# Mutating a helical minibinder against a restriction-modification specificity domain

The binder covers a largely helical surface near the target's C-terminus, where nonpolar and aromatic side chains lie among several arginines, along with a short loop that ends the chain. The target is a type I restriction modification DNA specificity domain-containing protein from Actinomycetes, and the sequence may represent just one domain.

Target sequence: MRTVGSIMELKRRSVRVEPDAVYREIGLRSFGRGVFHKPSVTGQSLGTKKIFAIEAGDLLFSSVFAWEGAVARAAEAEQGRVGSHRFMTYVLDDAVADADYLRFFFLSVSGLEVLRRCSPGGAGRNKTLGIKSFHAAQIPLPPLPEQQRIARMLLTAEQISQRFGSEYEQRAEACRVSLLNAAFTGKL

The 64-residue starting binder: MDKKEYKKIVKKLSKKSPKEQLKFLEDLFSEIEEINKNGEEPSEELVEFFYDVMEMFLEKINKE

Structure prediction before any mutation:
């Protein structure tokens, strides 16, 4: 068990908005569905909106939807894109933690419970992830080789599901749920 | 490899220990990872075999 704040660092890379520059924003889907790319906009169109740079390798959480699985990893396609203040970007030490292991953990039953516990709120869907409580939360962190083994299995299953979608949709979803459960209850 | 041979393998594997089944599954994941790394697609038969092995293994271990 390790605290979240001991394994990854919240990074806010403020960007000065130039009226004539072009900006490529991202969005983040709930339920582990990942990042999407928004149409390009000018700095003039952004107005006074605060934006922050995204780097490949970042672990991304939506400040208001993390509790329902708005968690993703930035890839090369996200390098240099920007996100609003609603994005929490985390940098990991690759010697300690695997980003895909952590992504899948926070999409598991156990990991979603951590996010929900750290996201107090009323009846609405917008439940802000509390930075202090999140950084103090303890999560399982096995040795890096074990993290990588688990992550590769989950990534491979995810890639097959994405490529063969509708042909195997029901089997793929059932296997995804069962594999996440096995991975994070110590059965793999 | 054809569907009949894959199904024979699943049947044999179902009789092995969970540790042996997990080792086989890990090797299967590595095989698919290597196919993808080479810019190729796994065959439909291999994908079906993958789900057969996954379902057989996961059903057993998650009941315990």
């Amino acid at each position: 068990m390790r605290t979240v704040g001991s394994i990854m660092e919240l990074k806010r890379r403020s960007v000065r908005v130039e009226p004539d520059a072009v900006y490529r924003e991202i969005g983040l889907r709930s339920f582990g569905r990942g990042v999407f790319h928004k149409p390009s906009v000018t700095g003039q169109s952004l107005g006074t909106k605060k934006i922050f740079a995204i780097e490949a390798g970042d672990l991304l959480f939506s400040s208001v939807f993390a509790w329902e699985g708005a968690v993703a990893r930035a890839a090369e396609a996200e390098q240099g894109r920007v996100g609003s203040h609603r994005f929490m970007t985390y940098v990991l030490d690759d010697a300690v933690a695997d980003a895909d292991y952590l992504r899948f953990f926070f999409l598991s039953v156990s990991g979603l419970e951590v996010l929900r516990r750290c996201s107090p709120g009323g009846a609405g869907r917008n439940k802000t992830l509390g930075i202090k409580s999140f950084h103090a939360a303890q999560i399982p962190l096995p040795p890096l080789p074990e993290q990588q083994r688990i992550a590769r299995m989950l990534l491979t299953a995810e890639q097959i599901s994405q490529r063969f979608g509708s042909e195997y949709e029901q089997r793929a979803e059932a296997c995804r749920v069962s594999l996440l459960n096995a991975a994070f209850t110590g059965k793999l | 490899m054809d569907k009949k041979e894959y199904k024979k393998i699943v049947k044999k594997l179902s009789k092995k220990s969970p540790k042996e089944q997990l080792k086989f599954l890990e090797d299967l994941f590595s095989e698919i990872e290597e196919i993808n790394k080479n810019g190729e697609e796994p065959s439909e038969e291999l994908v079906e075999f993958f789900y057969d092995v996954m379902e057989m293994f996961l059903e057993k271990i998650n009941k315990e």

The binder meets this surface with its second and third helices and the loop between them. All structures and shifts in binding described here come from computation, and none has been checked by experiment. Each mutant is built from and compared with the parent sequence, meaning the best design up to that point. Mutations always refer to the binder.

## I61E

What happens when an isoleucine near the end of helix 3 becomes glutamate?

The mutant is predicted to bind worse, and is dropped. Like the isoleucine, E61 makes a backbone hydrogen bond with the target's K187, and it also rests against that lysine, though without forming a salt bridge. Binder L25 gains contact with target M153. These contacts do not explain the setback.

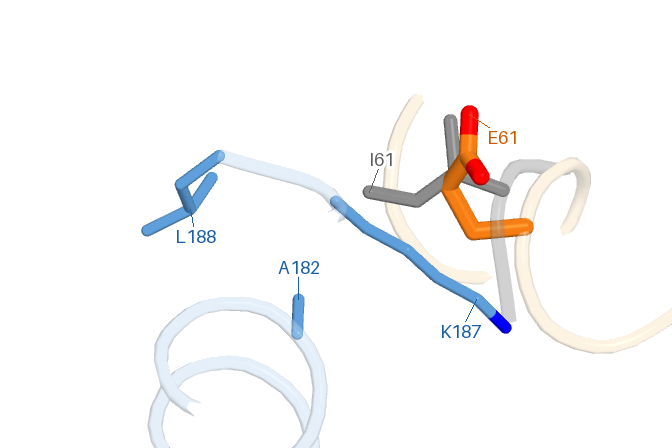
I61E beside target A182, K187 and L188, with the old side chain gray, the new one orange and target residues blue. Dashes in these pictures mark polar contacts in a single prediction; the text follows the consensus of the predictions, so the two can differ.

## E44L/F50W

How does helix 3 respond to leucine in place of an acid, together with a larger aromatic ring?

Predicted binding is about the same, so the parent sequence stays. E44 sits near the target's similarly charged E167, whereas L44 lies against target F164. W50 touches the same target residues as F50, A157 and I160. Both side chains seem to be accommodated, although opposing effects could be cancelling.

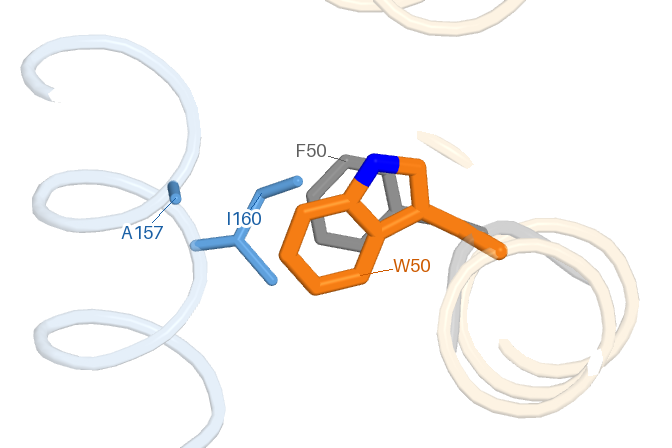
F50W with target A157 and I160.

## E26K/E55F

What if a glutamate in helix 2 becomes lysine and one in helix 3 becomes phenylalanine?

This mutant falls far behind in the prediction and is discarded. In the parent sequence, E26 pairs with the target's R149 and touches M153, while E55 pairs with target R171. Neither replacement can form those salt bridges, but the mutant has no dependable modelled pose, and the cost cannot be assigned to either mutation.

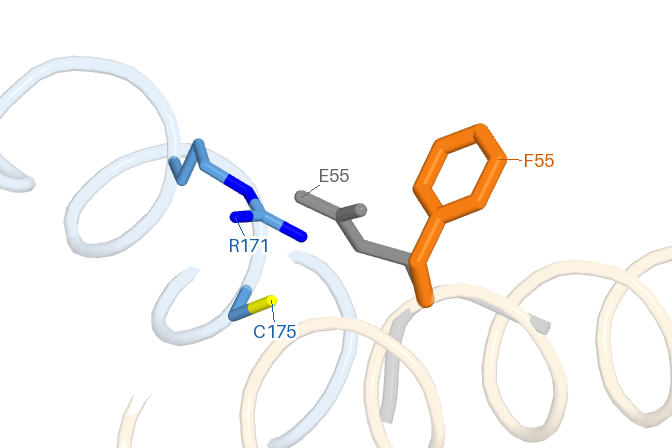
E55F, overlaid on the parent's pose, with target R171 and C175.

## Y51W

Does tryptophan in the middle of helix 3 do better or worse than tyrosine?

Y51W is predicted to weaken binding and is not kept. Y51 nestles among the target's I160, Y168, R171, A172 and C175, while the tryptophan mutant cannot be placed with confidence. The site may fit the tyrosine too closely to accept a double ring.

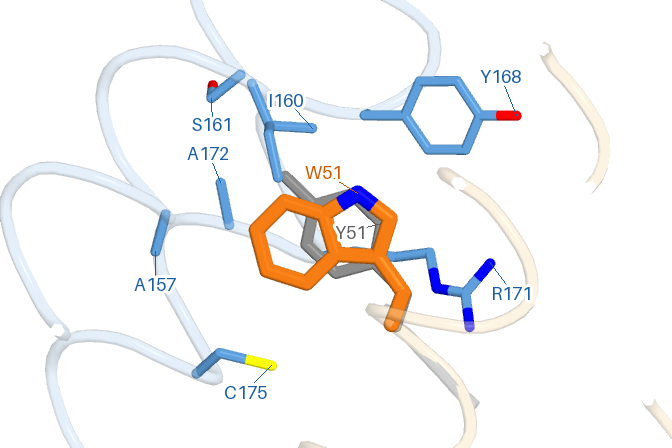
Y51W amid target I160, Y168, R171, A172 and C175.

## Y51L/L58S

What comes of two smaller side chains on helix 3?

The pair underperforms badly in silico, leaving the parent sequence in place. Leucine lacks the flat ring that Y51 sets among target I160, Y168 and R171, and serine lacks the nonpolar bulk that L58 brings to target S178 and L179. Lost packing is a plausible cause, though the mutant's position on the target is uncertain.

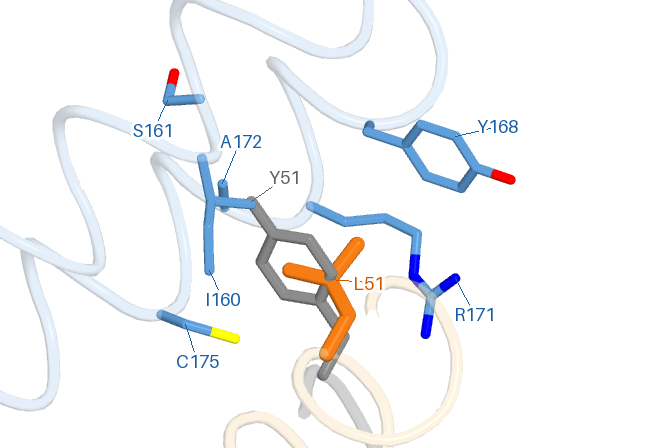
Y51L with target I160, Y168, R171, A172 and C175.

## F50R/N62G

How does the binder fare with arginine midway along helix 3 and glycine near its end?

It is predicted to bind much worse, and neither mutation is retained. F50 covers the target's nonpolar A157 and I160, an unpromising place for a charge. Glycine removes the side chain with which N62 hydrogen-bonds to target N181 and the backbone of S178. No reliable pose emerges, and either change could be responsible.

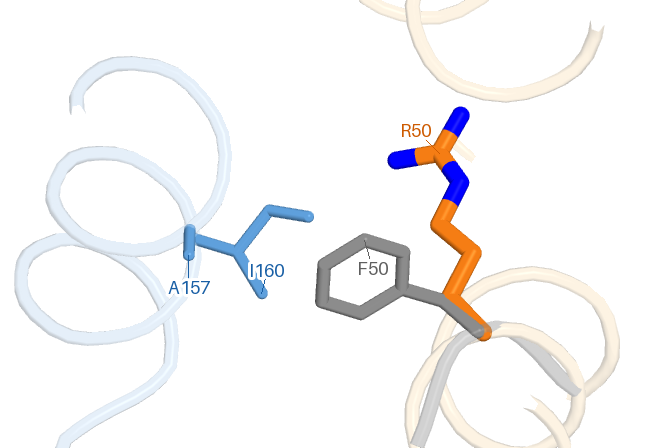
F50R, superimposed on the parent's pose, near target A157 and I160.

## E26R/E41D

What follows from reversing a charge in helix 2 while shortening an acid in the loop?

The mutant comes out ahead in the prediction and becomes the parent sequence. R26 gives up the salt bridge to target R149 and now sits near a like charge, but it keeps contact with M153 and hydrogen-bonds to the backbone of target L188. D41 preserves the salt bridge to target R163.

Elsewhere, binder F29, N36 and E55 gain contacts with target A157, Q159 and C175, respectively, while binder F57 slips away from L188. The new backbone bond may offset the repulsion, but neither mutation is tested alone.

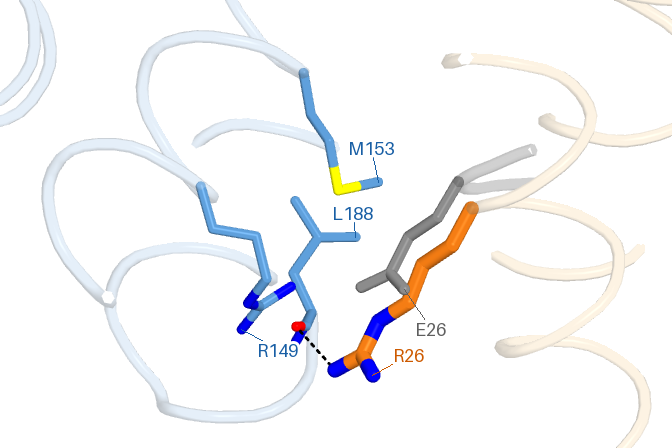
E26R with target R149, M153 and L188.

## R26D/D41Y

What if those same positions take aspartate and tyrosine?

Predicted binding weakens sharply, so R26 and D41 remain. The model finds no convincing placement for this mutant. Aspartate probably cannot reproduce R26's bond to the backbone of target L188, and tyrosine cannot replace D41's salt bridge to target R163. Offering an opposite charge to target R149 does not rescue the pair.

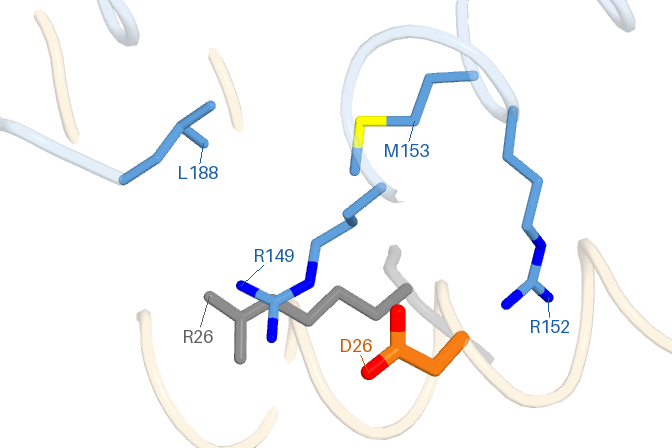
R26D near target R149, R152, M153 and L188.

## F29K/E40R

How do two new positive charges fare, one in helix 2 and one in the loop?

This mutant is far behind in silico and is set aside. F29 lies against the target's M153, T156, A157 and L179, and E40 makes a backbone hydrogen bond with target R163. The mutant's pose is unresolved, but K29 would put a charge on a mostly nonpolar patch, and R40 would add one near R163. Either could hurt.

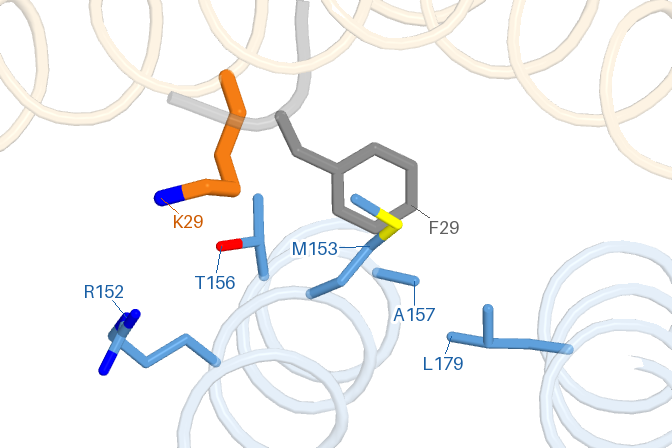
F29K with target M153, T156, A157 and L179.

## N36F

What does phenylalanine do in place of an asparagine late in helix 2?

N36F is predicted to strengthen binding and joins the parent sequence. N36 hydrogen-bonds to the target's Q159 and R163, whereas F36 presses against Q159 and I160. Binder E33 also gains contact with target R152, while binder E55 loses C175. Covering the nonpolar I160 seems to be worth more than hydrogen bonds that water could also supply.

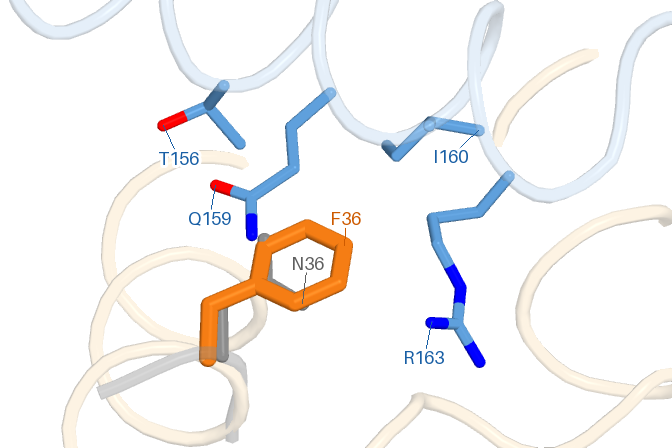
N36F beside target T156, Q159, I160 and R163.

## F29W

What is the effect of enlarging the ring at position 29 in helix 2?

The mutant is predicted to bind far worse, so F29 stays. W29 still touches target M153, T156 and L179 and adds a hydrogen bond to the backbone of M153, but it loses A157. Binder E48 even gains bonds to target Y168 and R171. The contacts do not account for so large a drop, though the bigger ring may sit awkwardly.

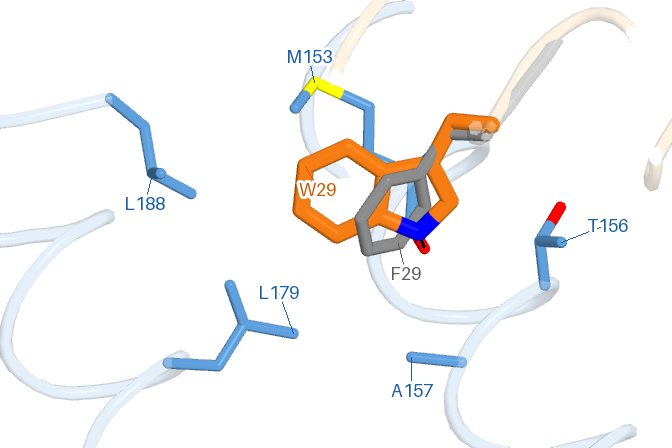
F29W with target M153, T156, A157 and L179.

## E44Y/F57Y

What do two tyrosines, early and late in helix 3, bring?

The pair outperforms the parent sequence in silico, and both mutations are carried forward. Y44 removes the negative charge beside target E167 and lies against both E167 and F164. F57 only grazes target K187 and L188, whereas Y57, with its added hydroxyl, hydrogen-bonds to the backbone of K187. Binder E55 regains target C175. Either tyrosine could contribute, and their shares are unknown.

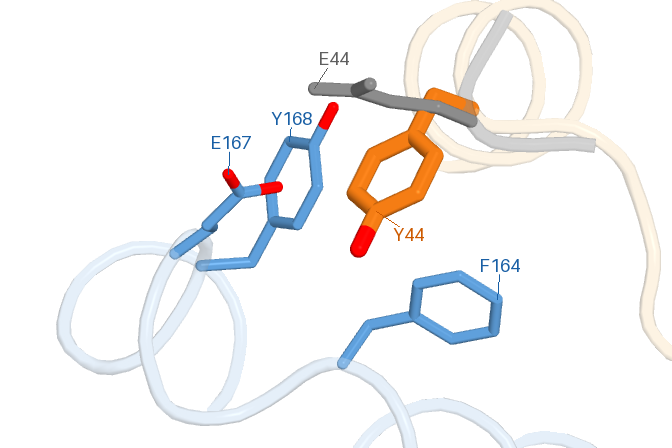
E44Y with target F164, E167 and Y168.

## R26Y/Y44N

What happens with tyrosine at 26 in helix 2 and asparagine at 44 in helix 3?

The mutant comes out behind in the prediction and is not adopted. Y26 keeps the contact with target M153 and the bond to the L188 backbone, and it replaces the repulsion from R149 with a hydrogen bond. N44 makes a backbone hydrogen bond with target Y168 but gives up the packing against F164 and E167. That loss is the likelier cause, though it is not isolated.

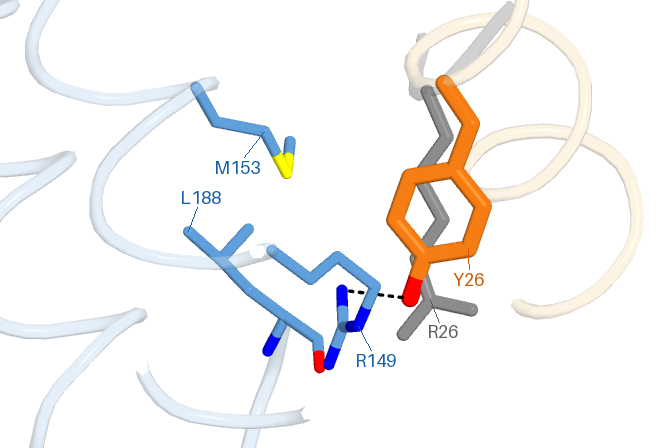
R26Y near target R149, M153 and L188.

## E40Q/Y51H

How do glutamine in the loop and histidine in helix 3 compare with the residues they replace?

Together they are predicted to weaken binding, and the parent sequence is unchanged. E40 only brushes target R163, and Q40 makes no lasting contact. H51 retains target Y168 and R171 but loses I160 and A172. Binder F29 and F50 also lose target L179 and A157, respectively. The smaller, more polar ring probably fills the site less well.

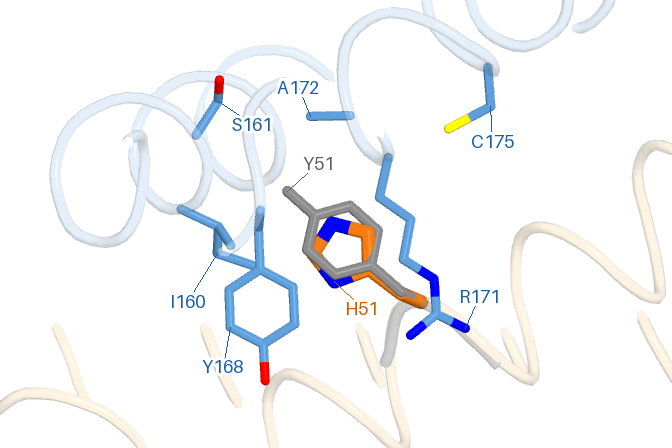
Y51H among target I160, Y168, R171 and A172.

## R26K/L58N

What results from lysine at 26 in helix 2 and asparagine at 58 in helix 3?

The mutant comes out roughly level in the prediction and does not replace the parent sequence. K26 stays against target M153 and near R149 but loses the bond to L188. N58 touches and hydrogen-bonds to target S178 while releasing C175 and L179. New contacts from binder D41, Y44 and F50 to target F164, Y168 and C175, respectively, may compensate. This result suggests that lysine alone does not explain the earlier E26K/E55F outcome.

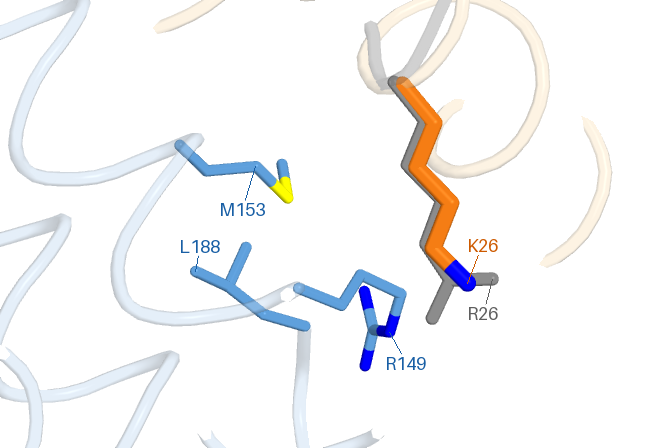
R26K with target R149, M153 and L188.

## What the target wants from a binder

The best design carries E26R/N36F/E41D/E44Y/F57Y. It is predicted to bind far better than the starting binder, with a confidently modelled interface.

Its sequence: MDKKEYKKIVKKLSKKSPKEQLKFLRDLFSEIEEIFKNGEDPSYELVEFFYDVMEMYLEKINKE

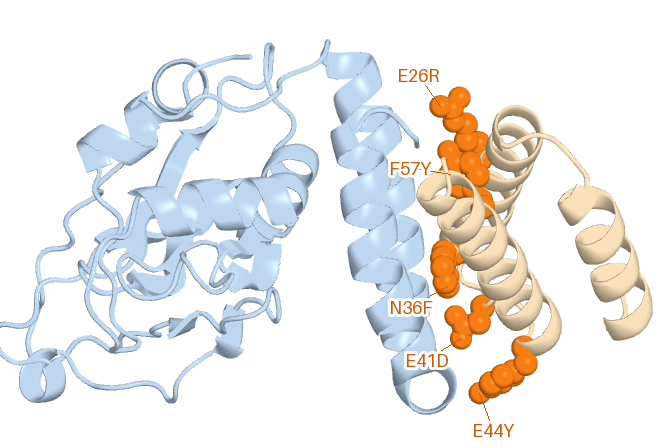
The complete final complex, with the target pale blue, the binder pale orange and side chains that differ from the start as orange spheres.

The predictions favor well-fitted aromatic rings along the target's nonpolar stretch. Binder F29 covers target M153, A157 and L179, while binder F36, F50 and Y51 gather around I160, with Y51 extending to Y168 and A172. The clearest evidence is for F29, F36 and Y51, each examined by a single mutation. Binder I32, V47 and M54 add nonpolar packing but are never varied.

Around this core, the modelled interface sets binder D41 against target R163, and binder E48, D52 and E55 against R171. The favored design also has Y44 over target F164, and long polar side chains, R26 and Y57, reaching the backbone of the target's terminal loop. These last three and D41 arrive in paired mutations, so their individual value is less certain.

The predictions argue against tryptophan at 29 or 51 and glutamate at 61. More tentatively, they disfavor charges at 29 or 50, smaller residues at 51, and removing the acids at 41 or 55. Throughout, they favor side chains that fit their sites, and an added hydrogen bond is no guarantee of a gain.